# Designing a minibinder against arginine decarboxylase

The target is arginine decarboxylase from Candidatus Methanollivieraceae, possibly just one domain of it.

Target sequence: MYKLMIPKKFFVTSGKAINAISELNAFDEALLNARIGDQNLVPVSSILPVSIEKIDHVEIPMGAITHCILSQMKGVGEKTISAGLSYTFNEEGGGYVAEVHGYTNKEDAKDLLDRRIEEMARRRDKKVKEIFYVVEELHIPLNHYGACVAAIIFI

Starting binder: NDREEKLRLIGQAMDLIDELEGKIGIDQDPEFEALVDRFVAASNNPDTTVEQLREIVEDLEALLAAQ

This is the structural model for those sequences.
């Protein structure tokens, strides 16, 4: 028998880091800087439930299985990377989340996020009224690794 | 318009680079590294044409198909 999990609350967070050792170390540090580094993250797709409430960041116990919508980018210098999410709500509840990551700047990342979330809404015959963002941009120096993360964390 | 098509191609190139990085590392393949460098330069140049971006996407698609 399967039970449906419908989260009631979410918060947004983001982080970034530069690391000389590896992309994995940069990513771990980016998660720590986002204050979600000590959880077992379970990425899900891109939909906000009907009755969901945005809350401020709450501390999650170490090792907790934590469902999220996650954008991540790991890269090498000398380059700029971004990772980000946009989200919007329907008037009747619920919403959509778009994701972008790559070797790009925050301005282009936001433009792509707009394009992607508007297409999600159009396909569902919904109008986008207001778009919210969480986006990290990082310039990675030569001979370093970097990571950006952006997340919607479900409670 | 050119802005919308450029943005579409930029997003497409970024998705192809992400998929290629899952198969080969950027520092392990000089052809891939050169394509990423071309993409970064083109996306940062306001004078880049739609055709230049389309050529980059086509070259990324060809590299992915060869994997």
């Amino acid at each position: 028998m399967y039970k449906l999990m419908i989260p009631k609350k979410f918060f947004v967070t983001s982080g970034k880091a530069i690391n000389a050792i590896s992309e994995l170390n940069a990513f771990d540090e980016a998660l720590l800087n986002a204050r979600i580094g000590d959880q077992n993250l379970v990425p899900v797709s891109s939909i906000l439930p009907v009755s969901i409430e945005k809350i401020d960041h709450v501390e999650i116990p170490m090792g907790a299985i934590t469902h999220c919508i996650l954008s991540q980018m790991k890269g090498v210098g000398e380059k700029t990377i971004s990772a980000g999410l946009s989200y919007t709500f329907n008037e009747e509840g619920g919403g959509y989340v778009a994701e972008v990551h790559g070797y790009t700047n925050k301005e282009d990342a936001k433009d792509l996020l707009d394009r992607r979330i508007e297409e999600m809404a159009r396909r569902r015959d919904k109008k986008v009224k207001e778009i919210f963002y969480v986006v990290e941009e990082l310039h990675i120096p030569l001979n370093h690794y970097g990571a950006c993360v952006a997340a919607i964390i479900f409670i | 318009n050119d802005r919308e098509e450029k943005l579409r191609l930029i997003g497409q190139a970024m998705d192809l680079i992400d998929e290629l990085e899952g198969k080969i590392g950027i520092d392990q393949d000089p052809e891939f590294e050169a394509l990423v460098d071309r993409f970064v330069a083109a996306s940062n140049n306001p004078d880049t044409t739609v055709e230049q971006l389309r050529e980059i996407v086509e070259d990324l698609e060809a590299l992915l198909a060869a994997q």

The structures and the effects of each change are inferred from computer predictions, not measured.

## Step 1: Ile10 to Lys, Met14 to Gln

With Ile10 to Lys and Met14 to Gln in place, predicted binding is about the same as for the starting design, which remains the incumbent.

Both sit in the binder's first helix. Ile10 only grazes the target, whereas Lys10 forms a salt bridge with its Asp108. Gln14 trades methionine's packing on target Thr104 and Leu112 for contact with His101 and Gly102 and a hydrogen bond to the Tyr103 backbone. Binder Asp15 and Asp37 lose their salt bridges, so gains and losses may cancel.

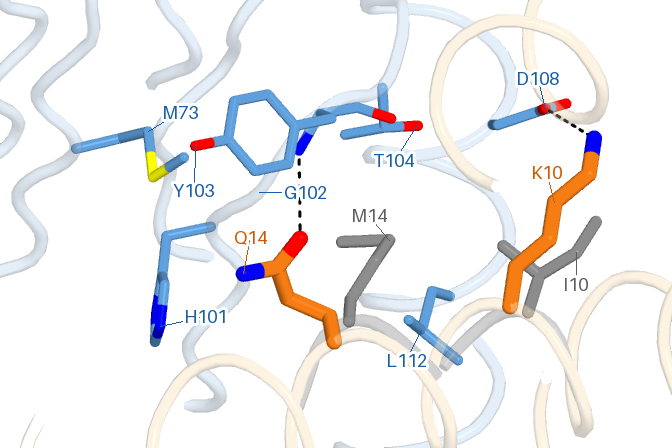
Ile10 to Lys and Met14 to Gln near target Tyr103, Asp108 and Leu112, with old side chains gray, new ones orange and target residues blue. The close-ups each come from a single predicted structure, whose polar contacts are dashed; the description keeps to bonds found in a majority of the models.

## Step 2: Leu7 to Arg, Arg8 to Tyr

Taken together, Leu7 to Arg and Arg8 to Tyr appear to strongly disfavor binding in the prediction, and both are dropped.

Leu7 lies against Asp111 and Leu112 on a target helix, and Arg7 keeps only the Asp111 contact. Tyr8 removes a like-charge pairing with target Arg115 but hardly reaches that residue. Binder Arg3 also loses its salt bridge to target Asp111. Giving up greasy leucine-to-leucine packing is one plausible cost.

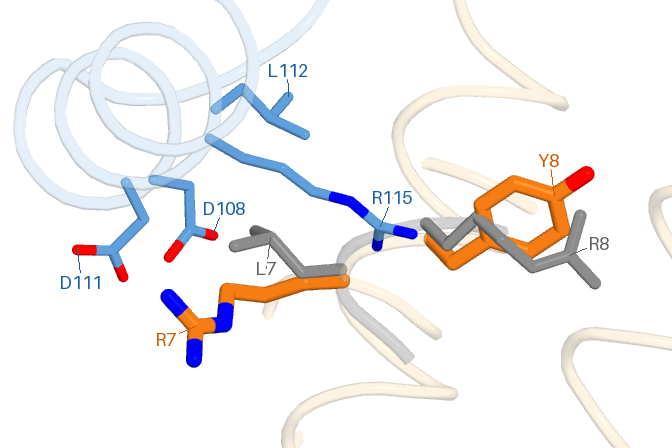
Leu7 to Arg and Arg8 to Tyr beside target Asp111, Leu112 and Arg115.

## Step 3: Glu4 to Asp, Met14 to Phe, Asn44 to Gln

Computed against the incumbent, Glu4 to Asp, Met14 to Phe and Asn44 to Gln come out negative for binding and are not kept.

The shorter Asp4 loses glutamate's salt bridge to target Arg115. Phe14 keeps methionine's contacts and adds target Val100 and Gly102. Position 44, in the second helix, makes no steady contact either way, while binder Glu21 now lies near the like-charged target Glu23. The electrostatic losses may outweigh the extra packing.

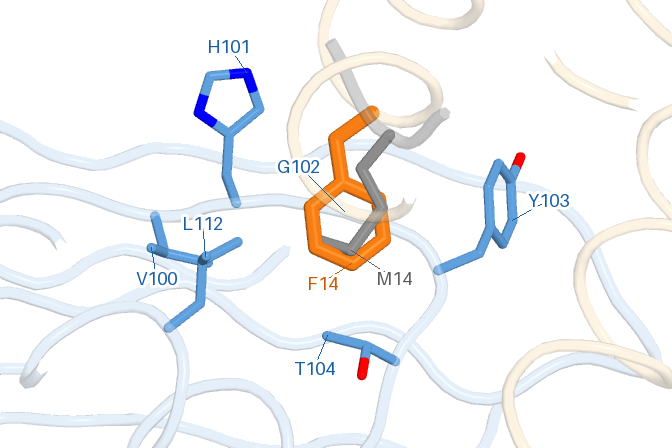
Met14 to Phe among target Val100, Gly102, Thr104 and Leu112.

## Step 4: Asp15 to His, Glu21 to Asp

If Asp15 to His and Glu21 to Asp were made, binding would probably improve, according to the prediction. This becomes the incumbent.

The changed residues don't explain it: His15 gives up a salt bridge to target Arg116, and Asp21 sits near the negative target Glu23. The benefit may be indirect, since Ile26 in the binder's loop now rests on target Val76 and Tyr103, and binder Glu33 pairs with target Lys79.

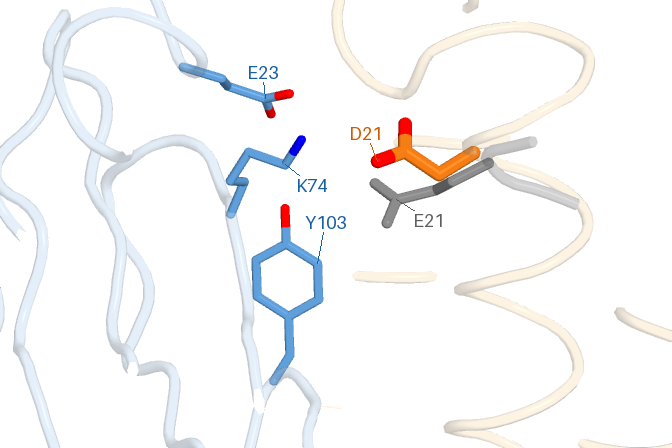
Glu21 to Asp near target Glu23, Lys74 and Tyr103.

## Step 5: Arg8 to Met, Asp18 to Asn, Phe39 to Val

Modelling Arg8 to Met, Asp18 to Asn and Phe39 to Val suggests much poorer binding, so the incumbent stays.

Met8 leans on target Arg115 more than arginine does. Asn18 keeps aspartate's hydrogen bond to target His101 and adds one to its backbone, while Val39 loses a faint touch on target Tyr103. The larger loss may be at the binder's N-terminus, where Arg3 and Glu4 no longer bridge to target Asp108 and Arg115.

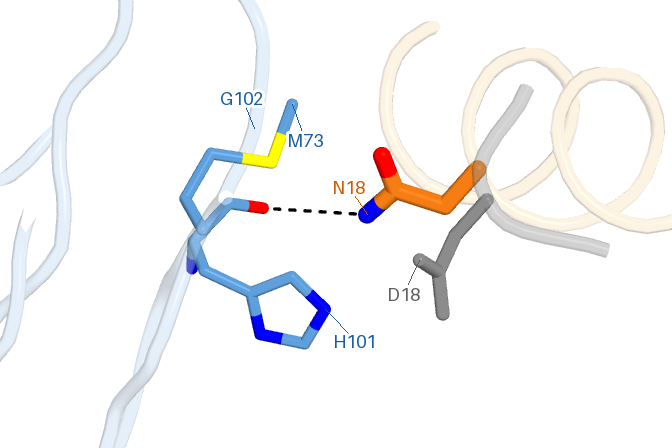
Asp18 to Asn beside target Met73, His101 and Gly102.

## Step 6: Ile17 to Leu, Asp18 to Asn, Asp21 to Asn

Predicted binding with Ile17 to Leu, Asp18 to Asn and Asp21 to Asn worsens sharply, and none is kept.

Ile17 rests on the ring of target Tyr103, but leucine, the same size with a different branch point, makes no steady contact. Asn18 again adds a backbone hydrogen bond to target His101, and Asn21 removes the like charge near target Glu23. These apparent gains may not cover the lost packing and the broken bridge from binder Arg3 to target Asp108.

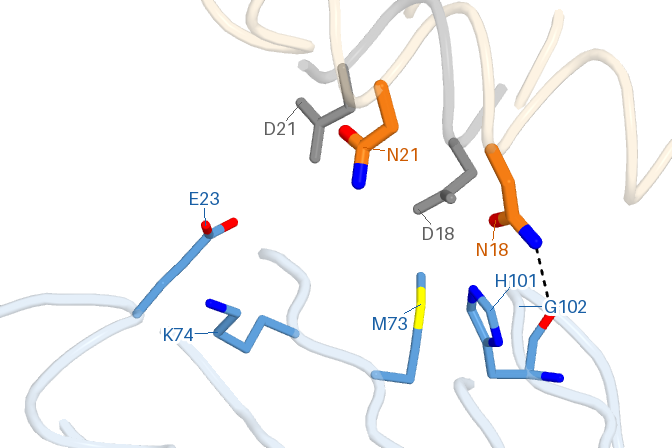
Asp18 to Asn and Asp21 to Asn near target Glu23, Lys74 and His101.

## Step 7: Asp18 to Glu, Val36 to Ile, Asn44 to Leu

With Asp18 to Glu, Val36 to Ile and Asn44 to Leu in place, predicted binding is far weaker than for the incumbent, which stands.

Glu18 still hydrogen bonds to target His101, and Ile36, like valine, sits against target Lys79 and Tyr103. Leu44 can only lean on target Asn105, where asparagine makes a hydrogen bond. These small differences don't account for so large a drop.

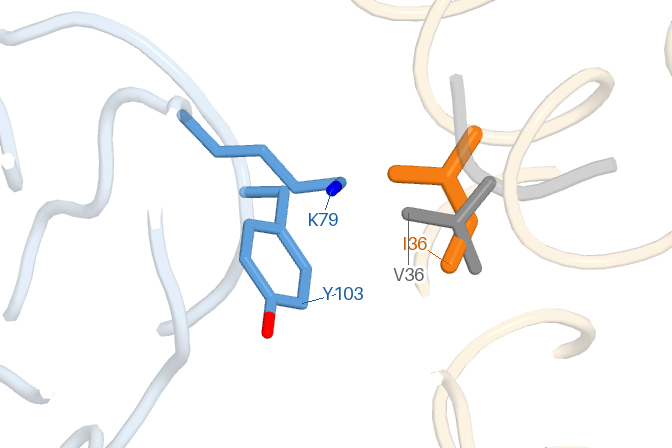
Val36 to Ile against target Lys79 and Tyr103.

## Step 8: Glu4 to Asp, Ile10 to Met

As a pair, Glu4 to Asp and Ile10 to Met appear to favor binding in the prediction, and both carry forward.

Long, flexible Met10 settles against target Asp108, which isoleucine only brushes. Asp4 replaces the salt bridge to target Arg115 with a backbone hydrogen bond, and binder Asn44 loses its bond to target Asn105. Methionine's reach is a plausible source of the gain, though neither change is tested alone.

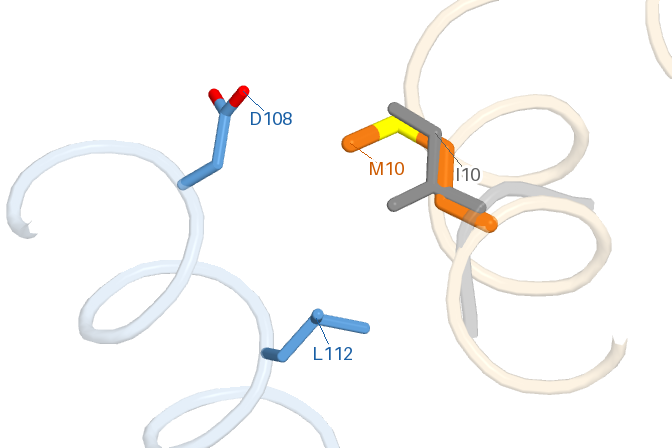
Ile10 to Met beside target Asp108 and Leu112.

## Step 9: Leu7 to Asp, Ile26 to Phe

Computed against the incumbent, Leu7 to Asp and Ile26 to Phe are strongly negative for binding and are discarded.

The binder can no longer be placed reliably, so only the old contacts offer clues. Asp7 would put a negative charge where leucine meets target Asp111 and Leu112. Phe26 may be too bulky for isoleucine's spot against target Val76 and Tyr103.

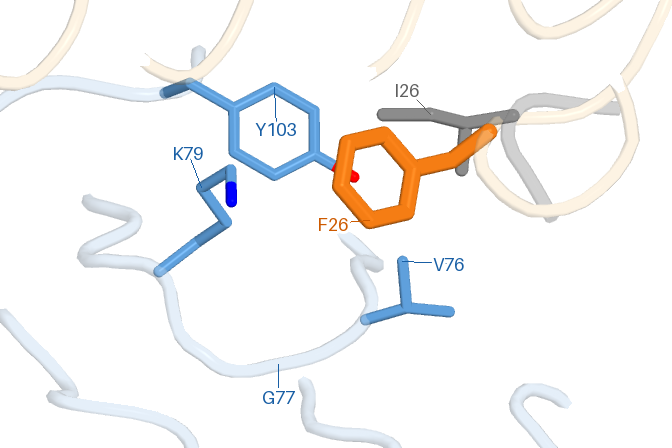
Ile26 to Phe near target Val76, Lys79 and Tyr103.

## Step 10: Phe32 to Tyr, Leu53 to Tyr

If Phe32 to Tyr and Leu53 to Tyr were made, predicted binding would be essentially untouched. The incumbent stays.

These positions, in the binder's second and third helices, make no steady target contact before or after, which probably explains the flat result. Small shifts elsewhere, such as binder Asp18 settling against target His101, bring no clear benefit.

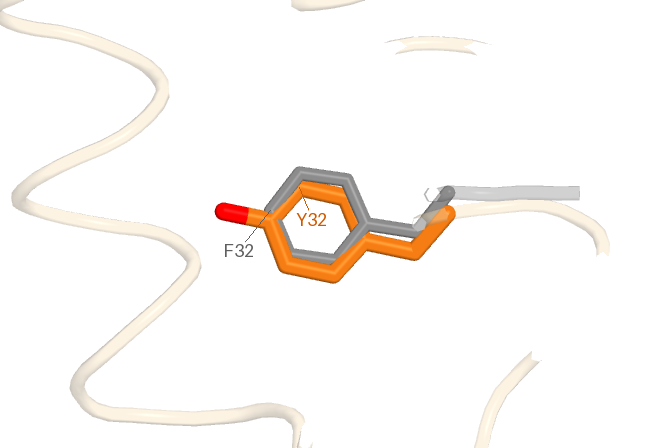
Phe32 to Tyr, with no target residue close enough to draw.

## Step 11: Arg8 to Trp, Met10 to Ser

Modelling Arg8 to Trp and Met10 to Ser suggests far poorer binding, and both are set aside.

Despite its size, Trp8 only skims target Arg115, as arginine does. Ser10 seems too short to replace methionine against target Asp108, and binder Arg3 loses its salt bridge to that same residue. Losing both holds on it may explain the drop.

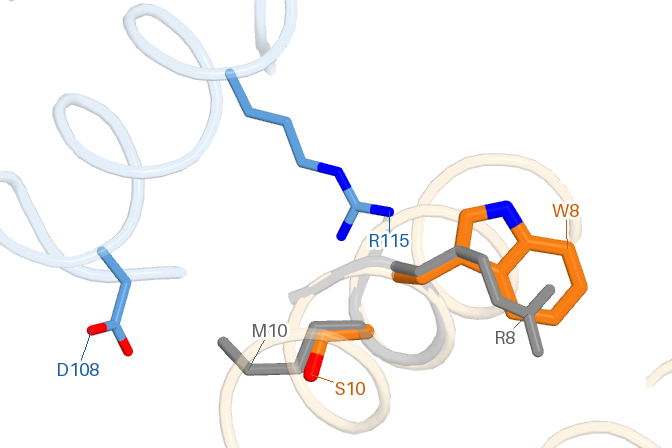
Arg8 to Trp and Met10 to Ser near target Asp108 and Arg115.

## Step 12: Leu7 to Phe, Asp18 to Met

Predicted binding with Leu7 to Phe and Asp18 to Met worsens greatly, leaving the incumbent in place.

No dependable bound arrangement emerges. Phe7 is hydrophobic like leucine, but its rigid ring may not fit against target Asp111 and Leu112. Met18 removes a polar group next to target His101, although aspartate's contact there is faint in this incumbent.

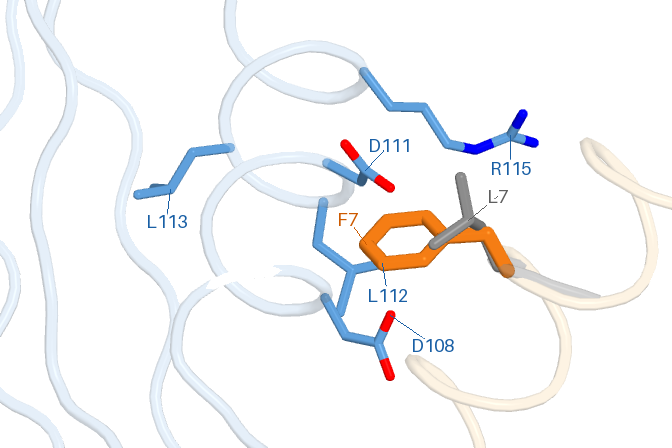
Leu7 to Phe, laid onto the earlier design's pose, near target Asp111 and Leu112.

## Step 13: Met14 to Phe, His15 to Glu, Ile24 to Leu

With Met14 to Phe, His15 to Glu and Ile24 to Leu in place, predicted binding is stronger than for the incumbent. All three carry forward.

Phe14 covers target Gly102, Thr104 and Leu112 as methionine does, and reaches Val100 too. Glycine has no side chain, which plausibly leaves room for a ring. Glu15 lightly touches target Arg116, position 24 stays out of contact, and binder Asp27 now meets target Tyr145. Phe14 also appears in the weaker design of step 3, so any benefit seems to depend on the accompanying residues.

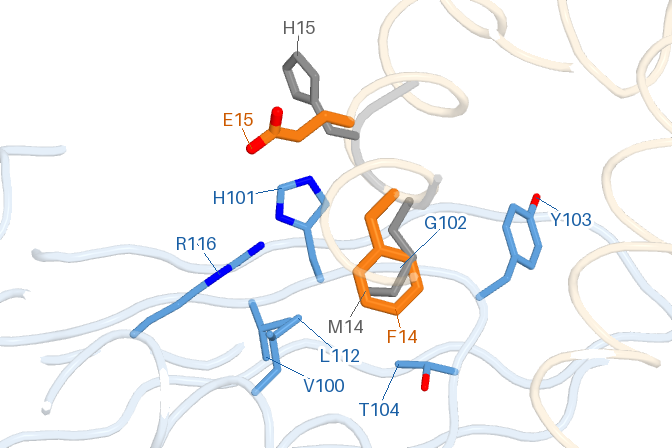
Met14 to Phe and His15 to Glu near target Val100, Gly102, Leu112 and Arg116.

## Step 14: Val40 to Ile, Asn44 to Ile

Together, Val40 to Ile and Asn44 to Ile appear to heavily disfavor binding in the prediction, and neither is kept.

The binder's placement becomes uncertain. Val40 already rests on target Tyr103, so an extra carbon may crowd the ring. Ile44 puts a greasy side chain where asparagine grazes the polar target Asn105.

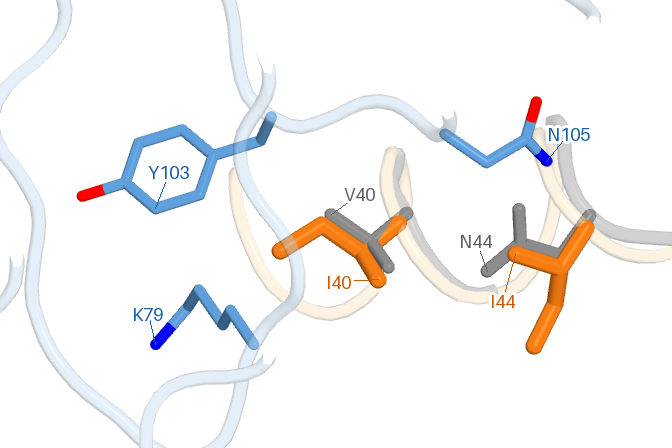
Val40 to Ile and Asn44 to Ile, laid onto the earlier design's pose, near target Tyr103 and Asn105.

## Step 15: Arg3 to Gln, Leu7 to Tyr, Asn44 to Phe

Computed against the incumbent, Arg3 to Gln, Leu7 to Tyr and Asn44 to Phe are sharply negative for binding and are dropped.

The prediction finds no convincing fit. Neutral Gln3 cannot reproduce arginine's salt bridges to target Asp108 and Asp111. Tyr7 and Phe44 would bring large rings next to target Leu112 and Asn105, respectively. Any of the three could contribute.

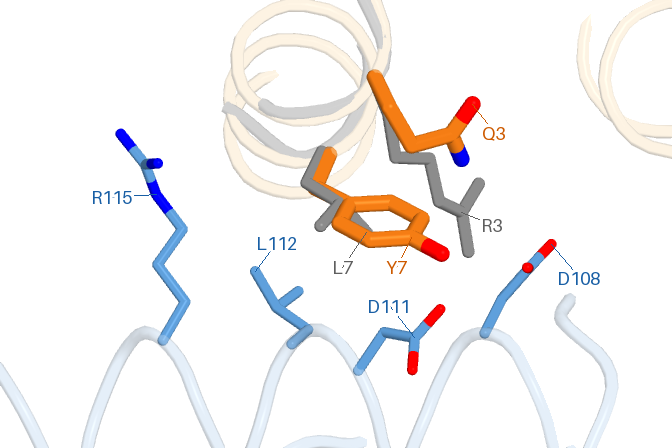
Arg3 to Gln and Leu7 to Tyr, laid onto the earlier design's pose, near target Asp108, Asp111 and Leu112.

## Step 16: Leu7 to Ile, Phe14 to His, Ile26 to Thr

If Leu7 to Ile, Phe14 to His and Ile26 to Thr were made, predicted binding would be badly compromised. The incumbent stands.

With no trustworthy placement, the new contacts are unknown, but three hydrophobic contact points change at once. Ile7 branches differently against target Leu112, His14 brings a polar ring to target Val100 and Leu112, and Thr26 offers less greasy surface to target Val76 and Tyr103.

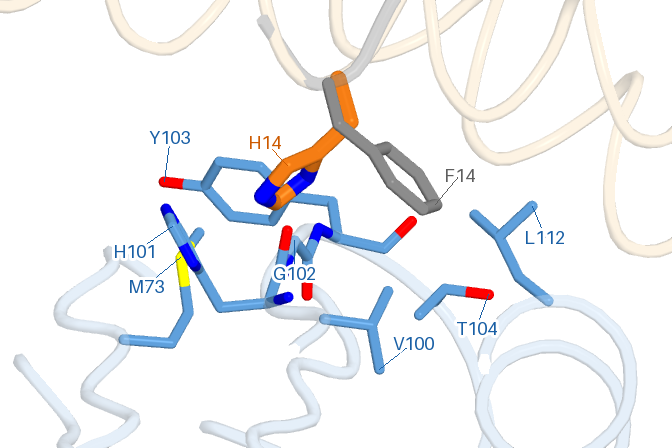
Phe14 to His, laid onto the earlier design's pose, among target Val100, Gly102, Thr104 and Leu112.

## The final design

The best design comes from step 13. It differs from the start at Asp4, Met10, Phe14, Glu15, Asp21 and Leu24, and is predicted to bind far better, with a confidently modelled interface.

Final sequence: NDRDEKLRLMGQAFELIDELDGKLGIDQDPEFEALVDRFVAASNNPDTTVEQLREIVEDLEALLAAQ

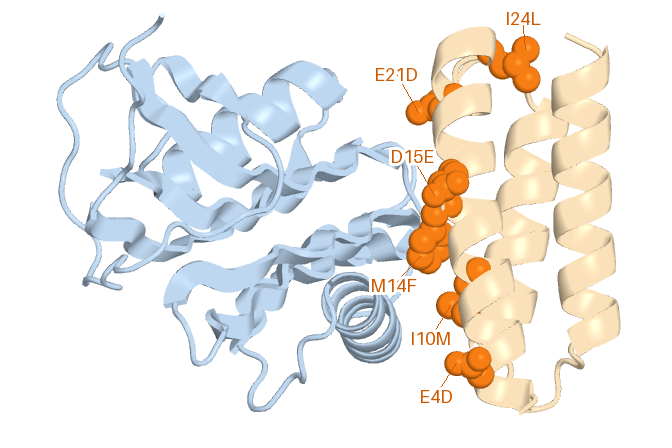
The final complex, with the target pale blue, the binder pale orange and side chains that differ from the start as orange spheres.

## What this target wants

The predictions favor hydrophobic packing around target Leu112 and Tyr103, flanked by complementary charges. Since changes always come in groups, each residue's role is an inference.

On the binder's first helix, they favor leucine at 7 against target Asp111 and Leu112, a long methionine at 10 against target Asp108, and phenylalanine at 14 over target Val100, Gly102, Thr104 and Leu112. Target Tyr103 takes compact, branched side chains: binder Ile17, Ile26, Val36 and Val40.

Around this core, binder Arg3 pairs with target Asp108 and Asp111, binder Asp4 with target Arg115, and binder Glu33 and Asp37 with target Lys79. Binder Asp18 and Asp27 hydrogen bond to target His101 and Tyr145, respectively.

The predictions argue against replacing binder Leu7, Arg8, Asp18 or Asn44, since every design that does so fares worse, and against reshaping the residues around target Tyr103 or losing Arg3's salt bridges. Neither an added hydrogen bond nor relief of a like-charge pair is enough for better predicted binding when packing or salt bridges give way elsewhere.